# A nanobody against Rhodospirillales dihydrofolate reductase

The target is dihydrofolate reductase from Rhodospirillales: MLISLIVAAAANDVIGRDGQLPWHLPGDLRRFKQLTLGKPILMGRKTWESLPRRPLPGRDNLVISRGGMLGEHDGARWFTGLGAAVAWAQGSGAAELCVIGGAALFRETLPIADRLHLTRVESAVEGDTFMPPVGPDWAEVWSSAPLEENGLFYRYIDFEKAGG

The starting nanobody, numbered sequentially rather than by an antibody scheme: QVKLEESGGGLVQAGGSLRLSCAASGRTFGINVMGWFRQTPGKERELVAAISWSGGRTHYADSVKGRFTISRDNAKSTVYLQMNSLKPEDTAVYYCAAYDGEVQTDYWGPGTQVTVSS

Predicted structure:
């Protein structure tokens, strides 16, 4: 099973402010849907609470929460830790697990991930939540031409684990 | 199909200037951003500058701010990169790129070499 991280980050690595994205990029939402539809998505509780609708349709929604009720509820499957969530996705026969945030989960999954789908917002923005450092083991394998929406330039960059 | 073609590269002394052109031909009505990337051997492509088609908004990499200017001529479907105060580290192949938002497809030119001698 492949593990992919899917994240939008500003030039200063901001990924959130006050529990929300600090931008509105409809084109990025379409790409997110294209990358994740029909695949399990894994997130922390704060990311779950930030979703515009819960659960996101057409995808198994997997949520990590240390203090919550386990199992199926609220249209999602709940786990206390990463190991159990990954095991469930593997046992379901998924070819790919998509990690969608937040920062703590990205930090925990970067060592075991195979792919990173980054949306680079080409400006520094104010925020309180940051993408963890992506180490030298990651190689850019594709980059899109630049896009612009709502006064922000952005582009897509795909990375794979180098040397692997 | 969109075809992009760069011109204006070459050899220049440090502190000098060059102007790159990127002509777009074919079905260009869906293009809403054009930009310039550069790449040195063994390194990743770097976005240098971008310009929105409809609003005239521009973006520059920090390494080129104040030295490079992107502009457009919509009647000619052409984007320009004016490069001033060139440094040896600006030596790269420069690529023009465009995104077509209607079909969600990007297009790239073949590239033009810029070499800045010390």
């Amino acid at each position: 099973m492949l593990i992919s991280l899917i994240v939008a980050a500003a030039a200063n690595d901001v990924i959130g402010r006050d529990g929300q994205l600090p931008w509105h990029l409809p084109g990025d939402l379409r790409r997110f849907k294209q990358l994740t539809l029909g695949k399990p998505i894994l997130m922390g509780r704060k990311t779950w609470e930030s979703l515009p609708r819960r659960p996101l349709p057409g995808r198994d929604n997997l949520v990590i929460s240390r203090g919550g009720m386990l199992g199926e509820h609220d249209g999602a499957r709940w786990f206390t830790g990463l190991g159990a969530a990954v095991a469930w996705a593997q046992g379901s026969g998924a070819a790919e697990l998509c990690v969608i945030g937040g920062a703590a989960l990205f930090r925990e999954t970067l060592p075991i991930a195979d792919r990173l789908h980054l949306t680079r917002v080409e400006s520094a923005v104010e925020g309180d939540t940051f993408m963890p450092p992506v180490g030298p083991d990651w190689a850019e394998v594709w980059s899109s031409a630049p896009l612009e929406e709502n006064g922000l330039f952005y582009r897509y960059i795909d990375f794979e684990k180098a040397g692997g | 199909q969109v075809k992009l073609e760069e011109s204006g590269g070459g050899l220049v002394q440090a502190g000098g200037s060059l102007r790159l052109s990127c002509a777009a031909s074919g079905r260009t009505f869906g293009i809403n951003v054009m930009g310039w990337f550069r790449q040195t051997p063994g390194k990743e492509r770097e976005l240098v500058a971008a310009i929105s088609w409809s609003g005239g908004r521009t973006h520059y990499a920090d390494s080129v701010k104040g030295r490079f200017t992107i502009s457009r001529d919509n009647a000619k479907s052409t984007v320009y990169l004016q490069m001033n105060s060139l440094k040896p580290e600006d030596t790269a192949v420069y690529y023009c790129a465009a995104y077509d938002g209607e079909v969600q497809t990007d297009y790239w030119g073949p590239g033009t070499q810029v070499t800045v001698s010390s």

All structures and outcomes here reflect a prediction model's view of the interface, and none is a laboratory measurement.

## The CDRs around target Pro146 and Phe153

The first variant carries V33I in CDR1, where the binder's Val33 rests against Pro146, Leu147, Glu148 and Phe153 of the target. The modelled interface deteriorates sharply, and the nanobody can no longer be placed with confidence. Isoleucine is just one methylene group larger than valine, which suggests that this site has little spare room.

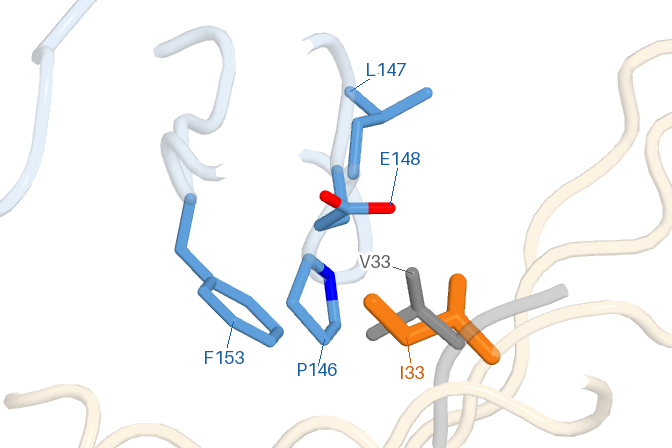
V33I beside target Pro146, Leu147, Glu148 and Phe153, with the old side chain in gray, the new one in orange and target residues in blue. Only one of the repeated predictions is pictured each time, with dashes for its possible hydrogen bonds; the text counts only contacts that most of the models share.

T58I, also made from the starting design, changes a CDR2 threonine that only grazes the target's Phe153. Predicted affinity stays about the same, and the mutation is not kept. Isoleucine makes the same marginal contact, while the binder's Phe37 loses its packing against target Ala145. Position 58 seems too peripheral for the exchange of a hydroxyl for more hydrocarbon to matter.

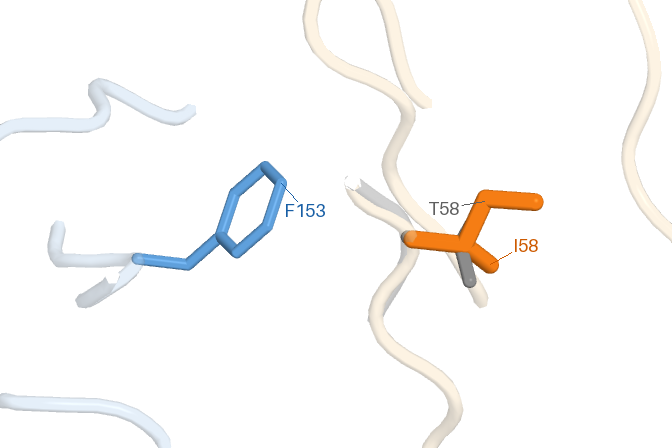
T58I next to target Phe153.

The next variant combines G55S and T58V in CDR2 with Q104D in CDR3. Beforehand, Gly55 has no steady partner, Thr58 brushes target Phe153, and Gln104 just reaches target Arg30 and Gln34. The modelled interaction gets stronger, making this the best design so far, and all three mutations are carried forward.

Asp104 forms a hydrogen bond to target Gln34, while Ser55 and Val58 lightly touch target Glu148 and Phe153, respectively. Elsewhere in CDR3, Tyr99 gains packing against target Ala145 and Tyr156, and Asp106 loses its packing against Ala145. A resettling of CDR3 may contribute, but the gain cannot be assigned to any one mutation.

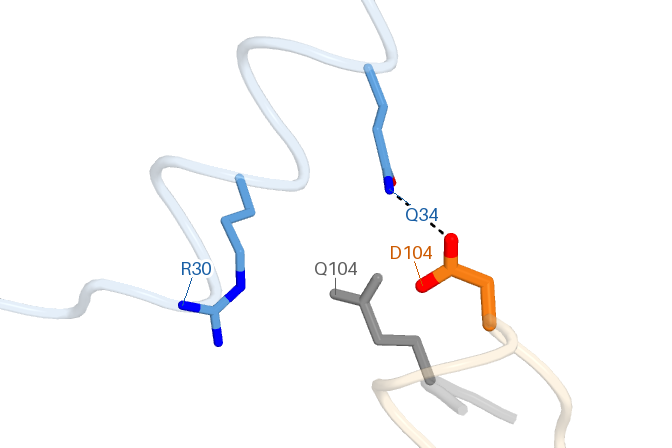
Q104D with target Arg30 and Gln34.

S52D, V58T and D104K come next. In CDR2, Ser52 lies at the fringe of target Glu148 and Phe153, and Val58 skims Phe153; in CDR3, Asp104 has its hydrogen bond to target Gln34. By the model, this variant is far less likely to bind, and it has no reliable placement. Asp52 could repel the target's Glu148, and Lys104 reverses a charge, but their effects cannot be separated.

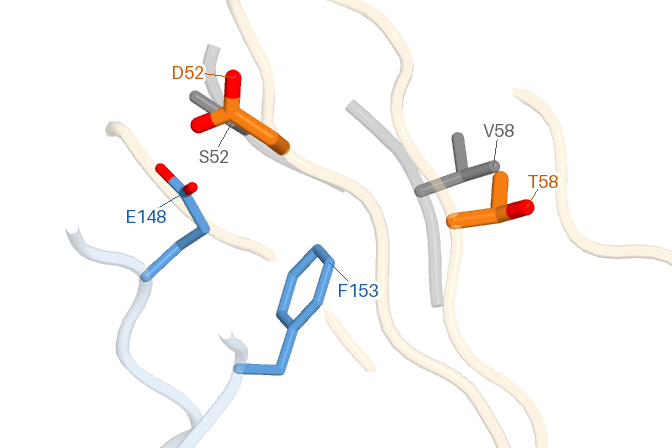
S52D and V58T near target Glu148 and Phe153.

Another variant joins V33F and G35L in CDR1 to I51V in CDR2. Val33 sits against target residues 146 to 148 and Phe153, whereas Gly35 and Ile51 make only glancing contact with target Pro146 and Phe153, respectively. Predicted affinity decreases steeply, with no convincing complex left to inspect. Both CDR1 mutations add considerable bulk near the same proline, so crowding is a plausible cause.

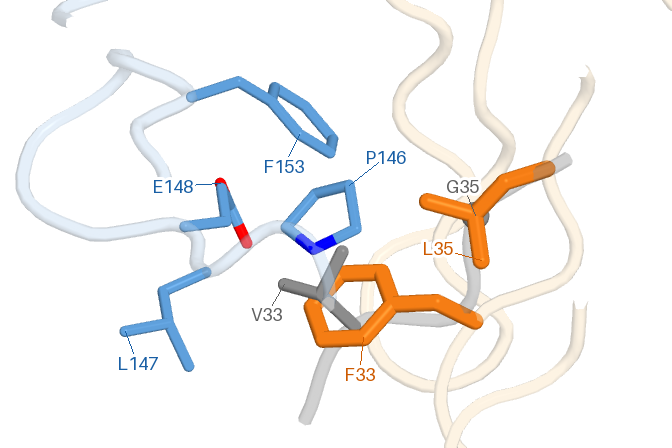
V33F and G35L with target Pro146, Leu147, Glu148 and Phe153.

G35L is then tried alone, replacing the glycine that just meets target Pro146. The modelled interaction gets much weaker, and the binder again lacks a dependable position. This mutation is therefore enough to disrupt the predicted complex. Glycine probably matters for the space it leaves, which lets neighbouring binder residues approach the proline.

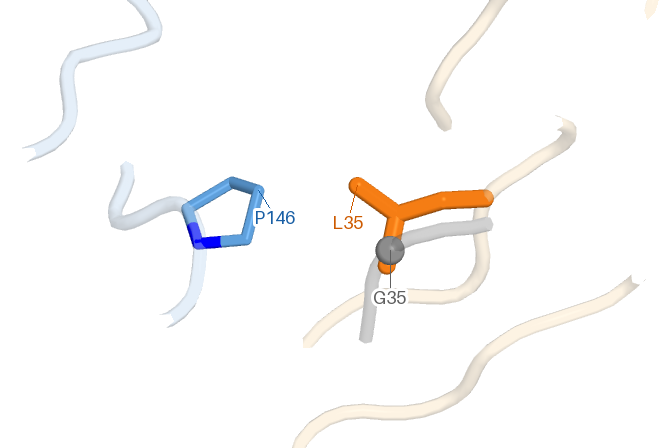
G35L beside target Pro146.

A50N in CDR2 is combined with A98K and Y99W in CDR3. Ala50 lies against target Pro146 and Phe153, Ala98 grazes target Ala145, and Tyr99 spreads across target Trp142, Ser144, Ala145, Leu147 and Tyr156. The modelled interface deteriorates severely, and no trustworthy arrangement emerges. All three side chains grow, and two bring polarity or charge where there was a methyl group, so any of them could spoil the fit.

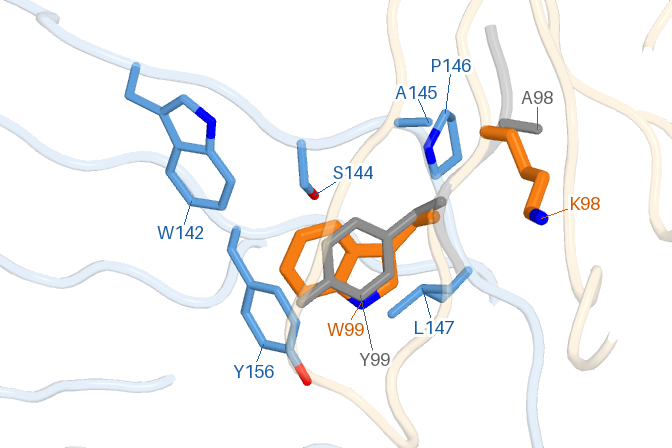
Y99W and A98K with target Trp142, Ser144, Ala145, Pro146, Leu147 and Tyr156.

## Polar side chains near target Glu148, Gln34 and Glu122

N32V replaces a CDR1 asparagine in faint contact with target Glu148. By the model, the variant is about as likely to bind as the best design so far, which stays in place. Val32 has no steady partner. The binder's Ser52 gains a hydrogen bond to target Glu148 and packs against it and Phe153. Meanwhile, binder Tyr99 loses its packing against target Ala145 and Tyr156, and binder Asp104 loses its bond to Gln34. These gains and losses may offset each other.

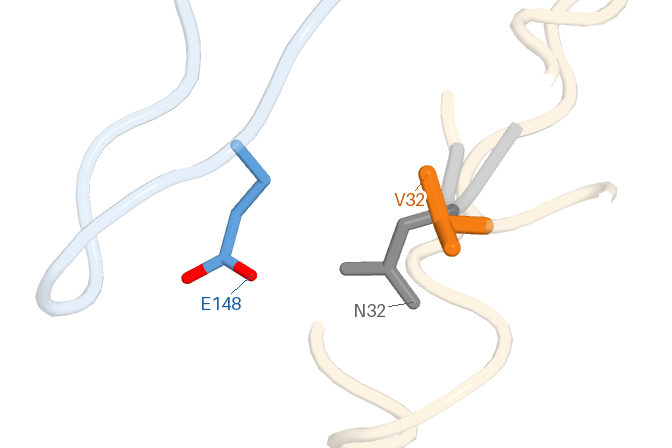
N32V near target Glu148.

R57S shortens a CDR2 arginine that lies against target Gly151 and Phe153. Predicted affinity is essentially unchanged, and arginine is retained. Serine keeps the contact with Phe153 but not with Gly151, suggesting that neither the long side chain nor its positive charge is essential here.

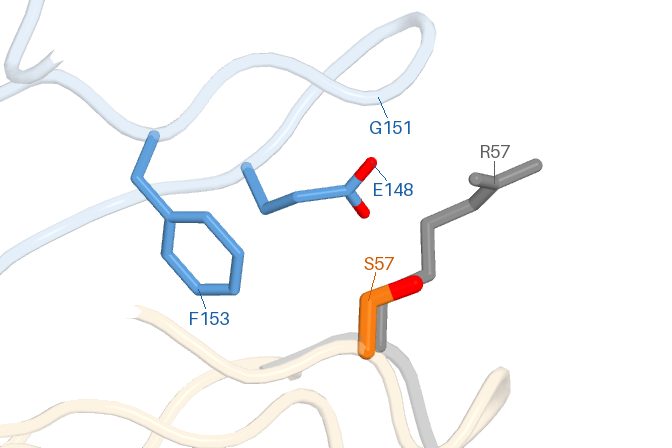
R57S with target Glu148, Gly151 and Phe153.

D104G removes the CDR3 side chain that hydrogen-bonds to target Gln34. The modelled interaction gets weaker, and glycine makes no steady contact. The missing bond is a tempting explanation, but it also disappears with N32V at no net cost. Glycine may additionally make the loop too flexible.

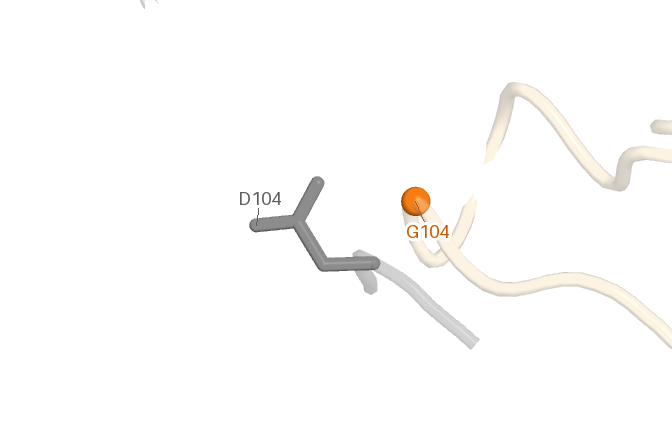
D104G, with the old binder laid onto the new pose and no target residue close enough to be drawn.

H59N changes the CDR2 histidine that rests against target Glu122 and Phe153. Predicted affinity decreases greatly, and the model cannot settle on a binding position. Asparagine can mimic some of histidine's hydrogen bonding, but it is shorter and lacks the ring, which may be needed to span these two target residues.

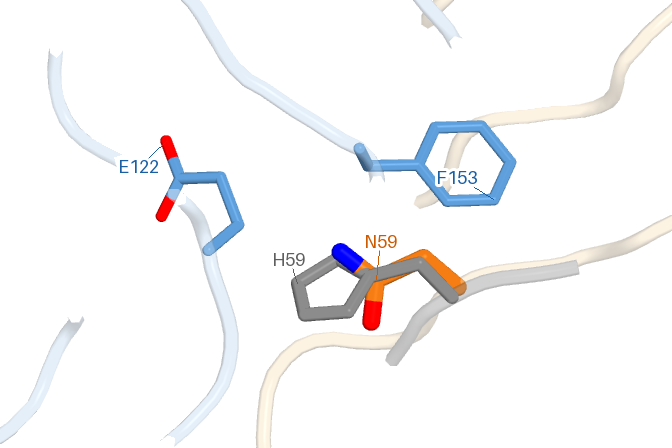
H59N with target Glu122 and Phe153.

## Along the target's Ser144 to Pro146 loop

D106S alters a CDR3 aspartate that hydrogen-bonds to target Trp142 and the backbone of Ala145, and packs against Ser144. The modelled interface improves, and this variant becomes the best design so far, the parent of what follows.

Ser106 keeps the backbone hydrogen bond and fits against both Ser144 and Ala145, although the bond to Trp142 is gone. The binder's Ser52 gains packing and a hydrogen bond with target Glu148, while binder Tyr99 loses its packing against Tyr156 and binder Asp104 its bond to Gln34. A small, neutral hydroxyl probably suits this uncharged loop because it costs less to remove from water than a carboxylate does.

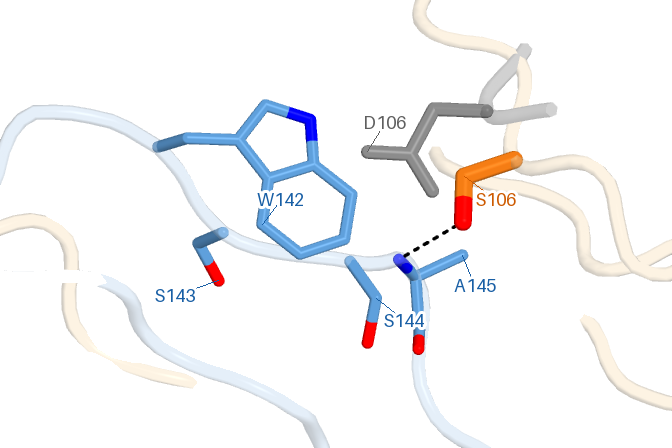
D106S beside target Trp142, Ser143, Ser144 and Ala145.

A50V enlarges the CDR2 alanine that meets target Pro146 and Phe153. By the model, binding becomes far less likely. Valine still touches both residues, but the binder's framework Leu47 loses its packing against Pro146, and binder His59 gains a hydrogen bond to the backbone of target Glu122. The branched side chain may wedge the surfaces out of their close fit. A size limit would also agree with the earlier variant containing A50N.

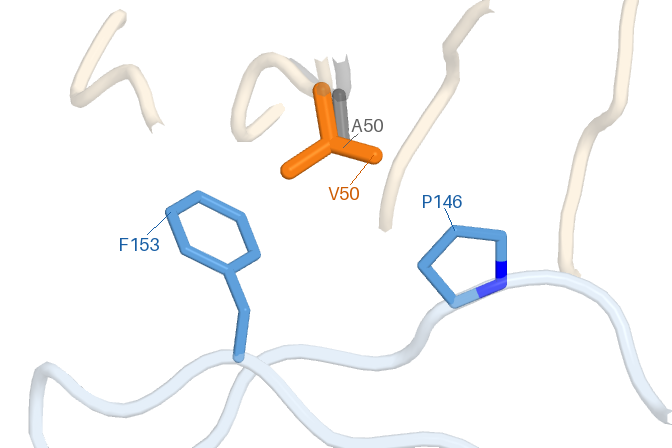
A50V against target Pro146 and Phe153.

V58T and S106D restore two starting residues, accompanied by V103R in CDR3. Val58 skims target Phe153, Val103 has no steady contact, and Ser106 packs against target Ser144 and Ala145 while bonding to the latter's backbone. The modelled interaction gets much weaker.

Thr58 remains marginal, Arg103 finds no steady partner, and Asp106 keeps its contacts with Ala145 but does not pack against Ser144. Undoing D106S probably contributes, though these modest contact changes do not explain the size of the loss.

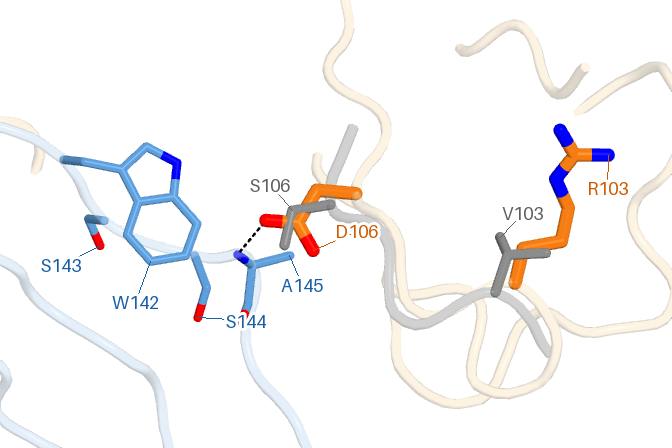
S106D and V103R with target Trp142, Ser143, Ser144 and Ala145.

## CDR2 opposite target Glu148

G35P in CDR1 is combined with S52R and S54A in CDR2. Gly35 lightly touches target Pro146, Ser52 packs against and hydrogen-bonds to target Glu148, and Ser54 has no steady partner. Predicted affinity decreases sharply, leaving no reliable picture of the complex. Proline could distort the backbone or fill the space that glycine leaves, in keeping with G35L, but the other mutations may share responsibility.

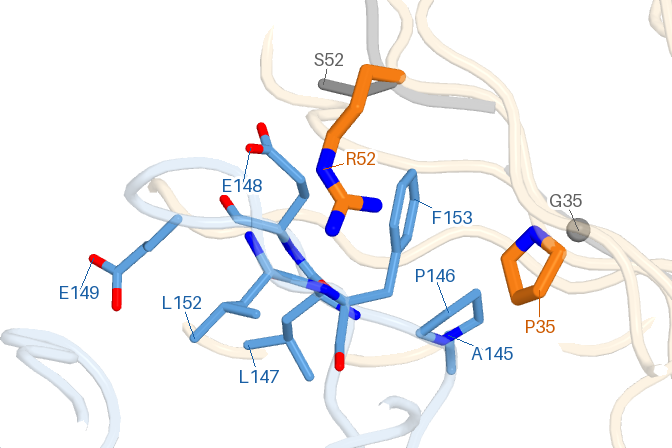
S52R and G35P, with the variant laid onto the earlier design's pose, near target Ala145 to Glu149, Leu152 and Phe153.

S52R, R57F and V58I all fall within CDR2. Ser52 bonds to target Glu148, Arg57 lies against target Gly151 and Phe153, and Val58 brushes Phe153. The modelled interface deteriorates, so the variant is set aside.

Arg52 nevertheless forms a salt bridge with Glu148 and a hydrogen bond to its backbone, and Phe57 covers Glu148, Gly151 and Phe153. In the binder's framework, the backbone of Arg45 bonds to target Arg155, and Trp108 bonds to the backbone of target Ser143. Binder Val33, however, loses its packing against Glu148. The larger side chains may shift the fit, but the contacts alone do not account for the decline.

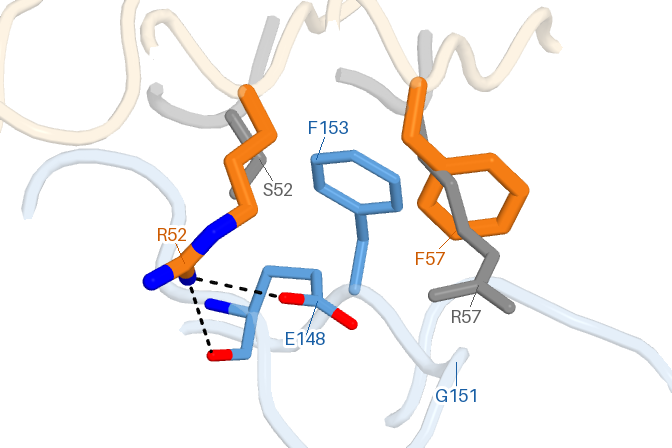
R57F and S52R with target Glu148, Gly151 and Phe153.

S52G and V58F in CDR2 are paired with A98E in CDR3. Ser52 holds target Glu148, while Val58 and Ala98 only just reach target Phe153 and Ala145, respectively. This variant is much less likely to bind, by the model, which cannot place it with confidence. The lost hydroxyl, the added ring and a new charge in a possibly confined spot are all candidate causes.

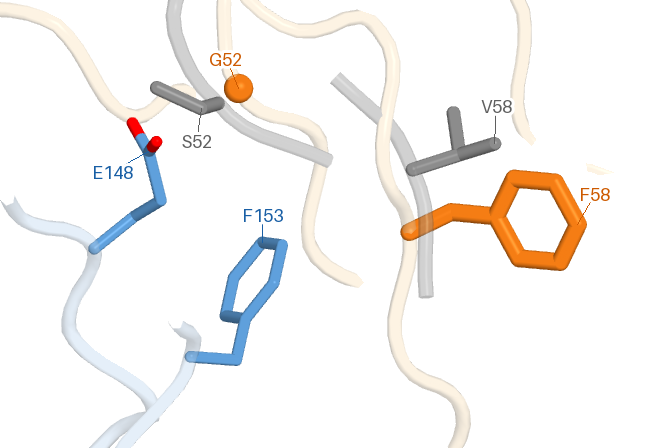
S52G and V58F near target Glu148 and Phe153.

## The interface as a whole

The best design overall carries G55S, T58V, Q104D and D106S. Its predicted affinity is far higher than that of the starting nanobody, and its interface is modelled with moderate confidence.

Its sequence is: QVKLEESGGGLVQAGGSLRLSCAASGRTFGINVMGWFRQTPGKERELVAAISWSSGRVHYADSVKGRFTISRDNAKSTVYLQMNSLKPEDTAVYYCAAYDGEVDTSYWGPGTQVTVSS

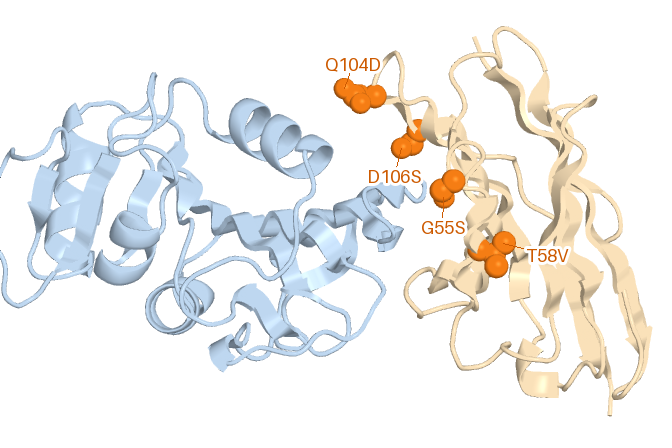
The whole final complex, with the target in pale blue, the binder in pale orange and the side chains that differ from the start as orange spheres.

The predictions favor a binder that fits closely around the target's Pro146 and Phe153. On the binder, that means a compact valine at 33, glycine at 35, alanine at 50 and histidine at 59, since the single substitution tried at each causes a large predicted loss. Framework Phe37 and Leu47 add packing against Pro146, while the binder's Ala97, Tyr99 and Trp108 meet target Ala145, Leu147 and Ser144, respectively.

For polar contacts, the model prefers serine to aspartate at binder position 106, facing the backbone of target Ala145. Serine also appears to suit position 52, opposite target Glu148, although it is only ever replaced alongside other mutations. Aspartate is favored over glycine at 104, even though its bond to target Gln34 does not persist. Binder positions 32, 57 and 58 tolerate the single changes tried.

The predictions argue against adding bulk at 33, 35 or 50 and against giving up the ring at 59. Less directly, they also argue against placing a charge at 98. On this surface they favor preserving a snug fit of small side chains over adding larger ones to gain contacts.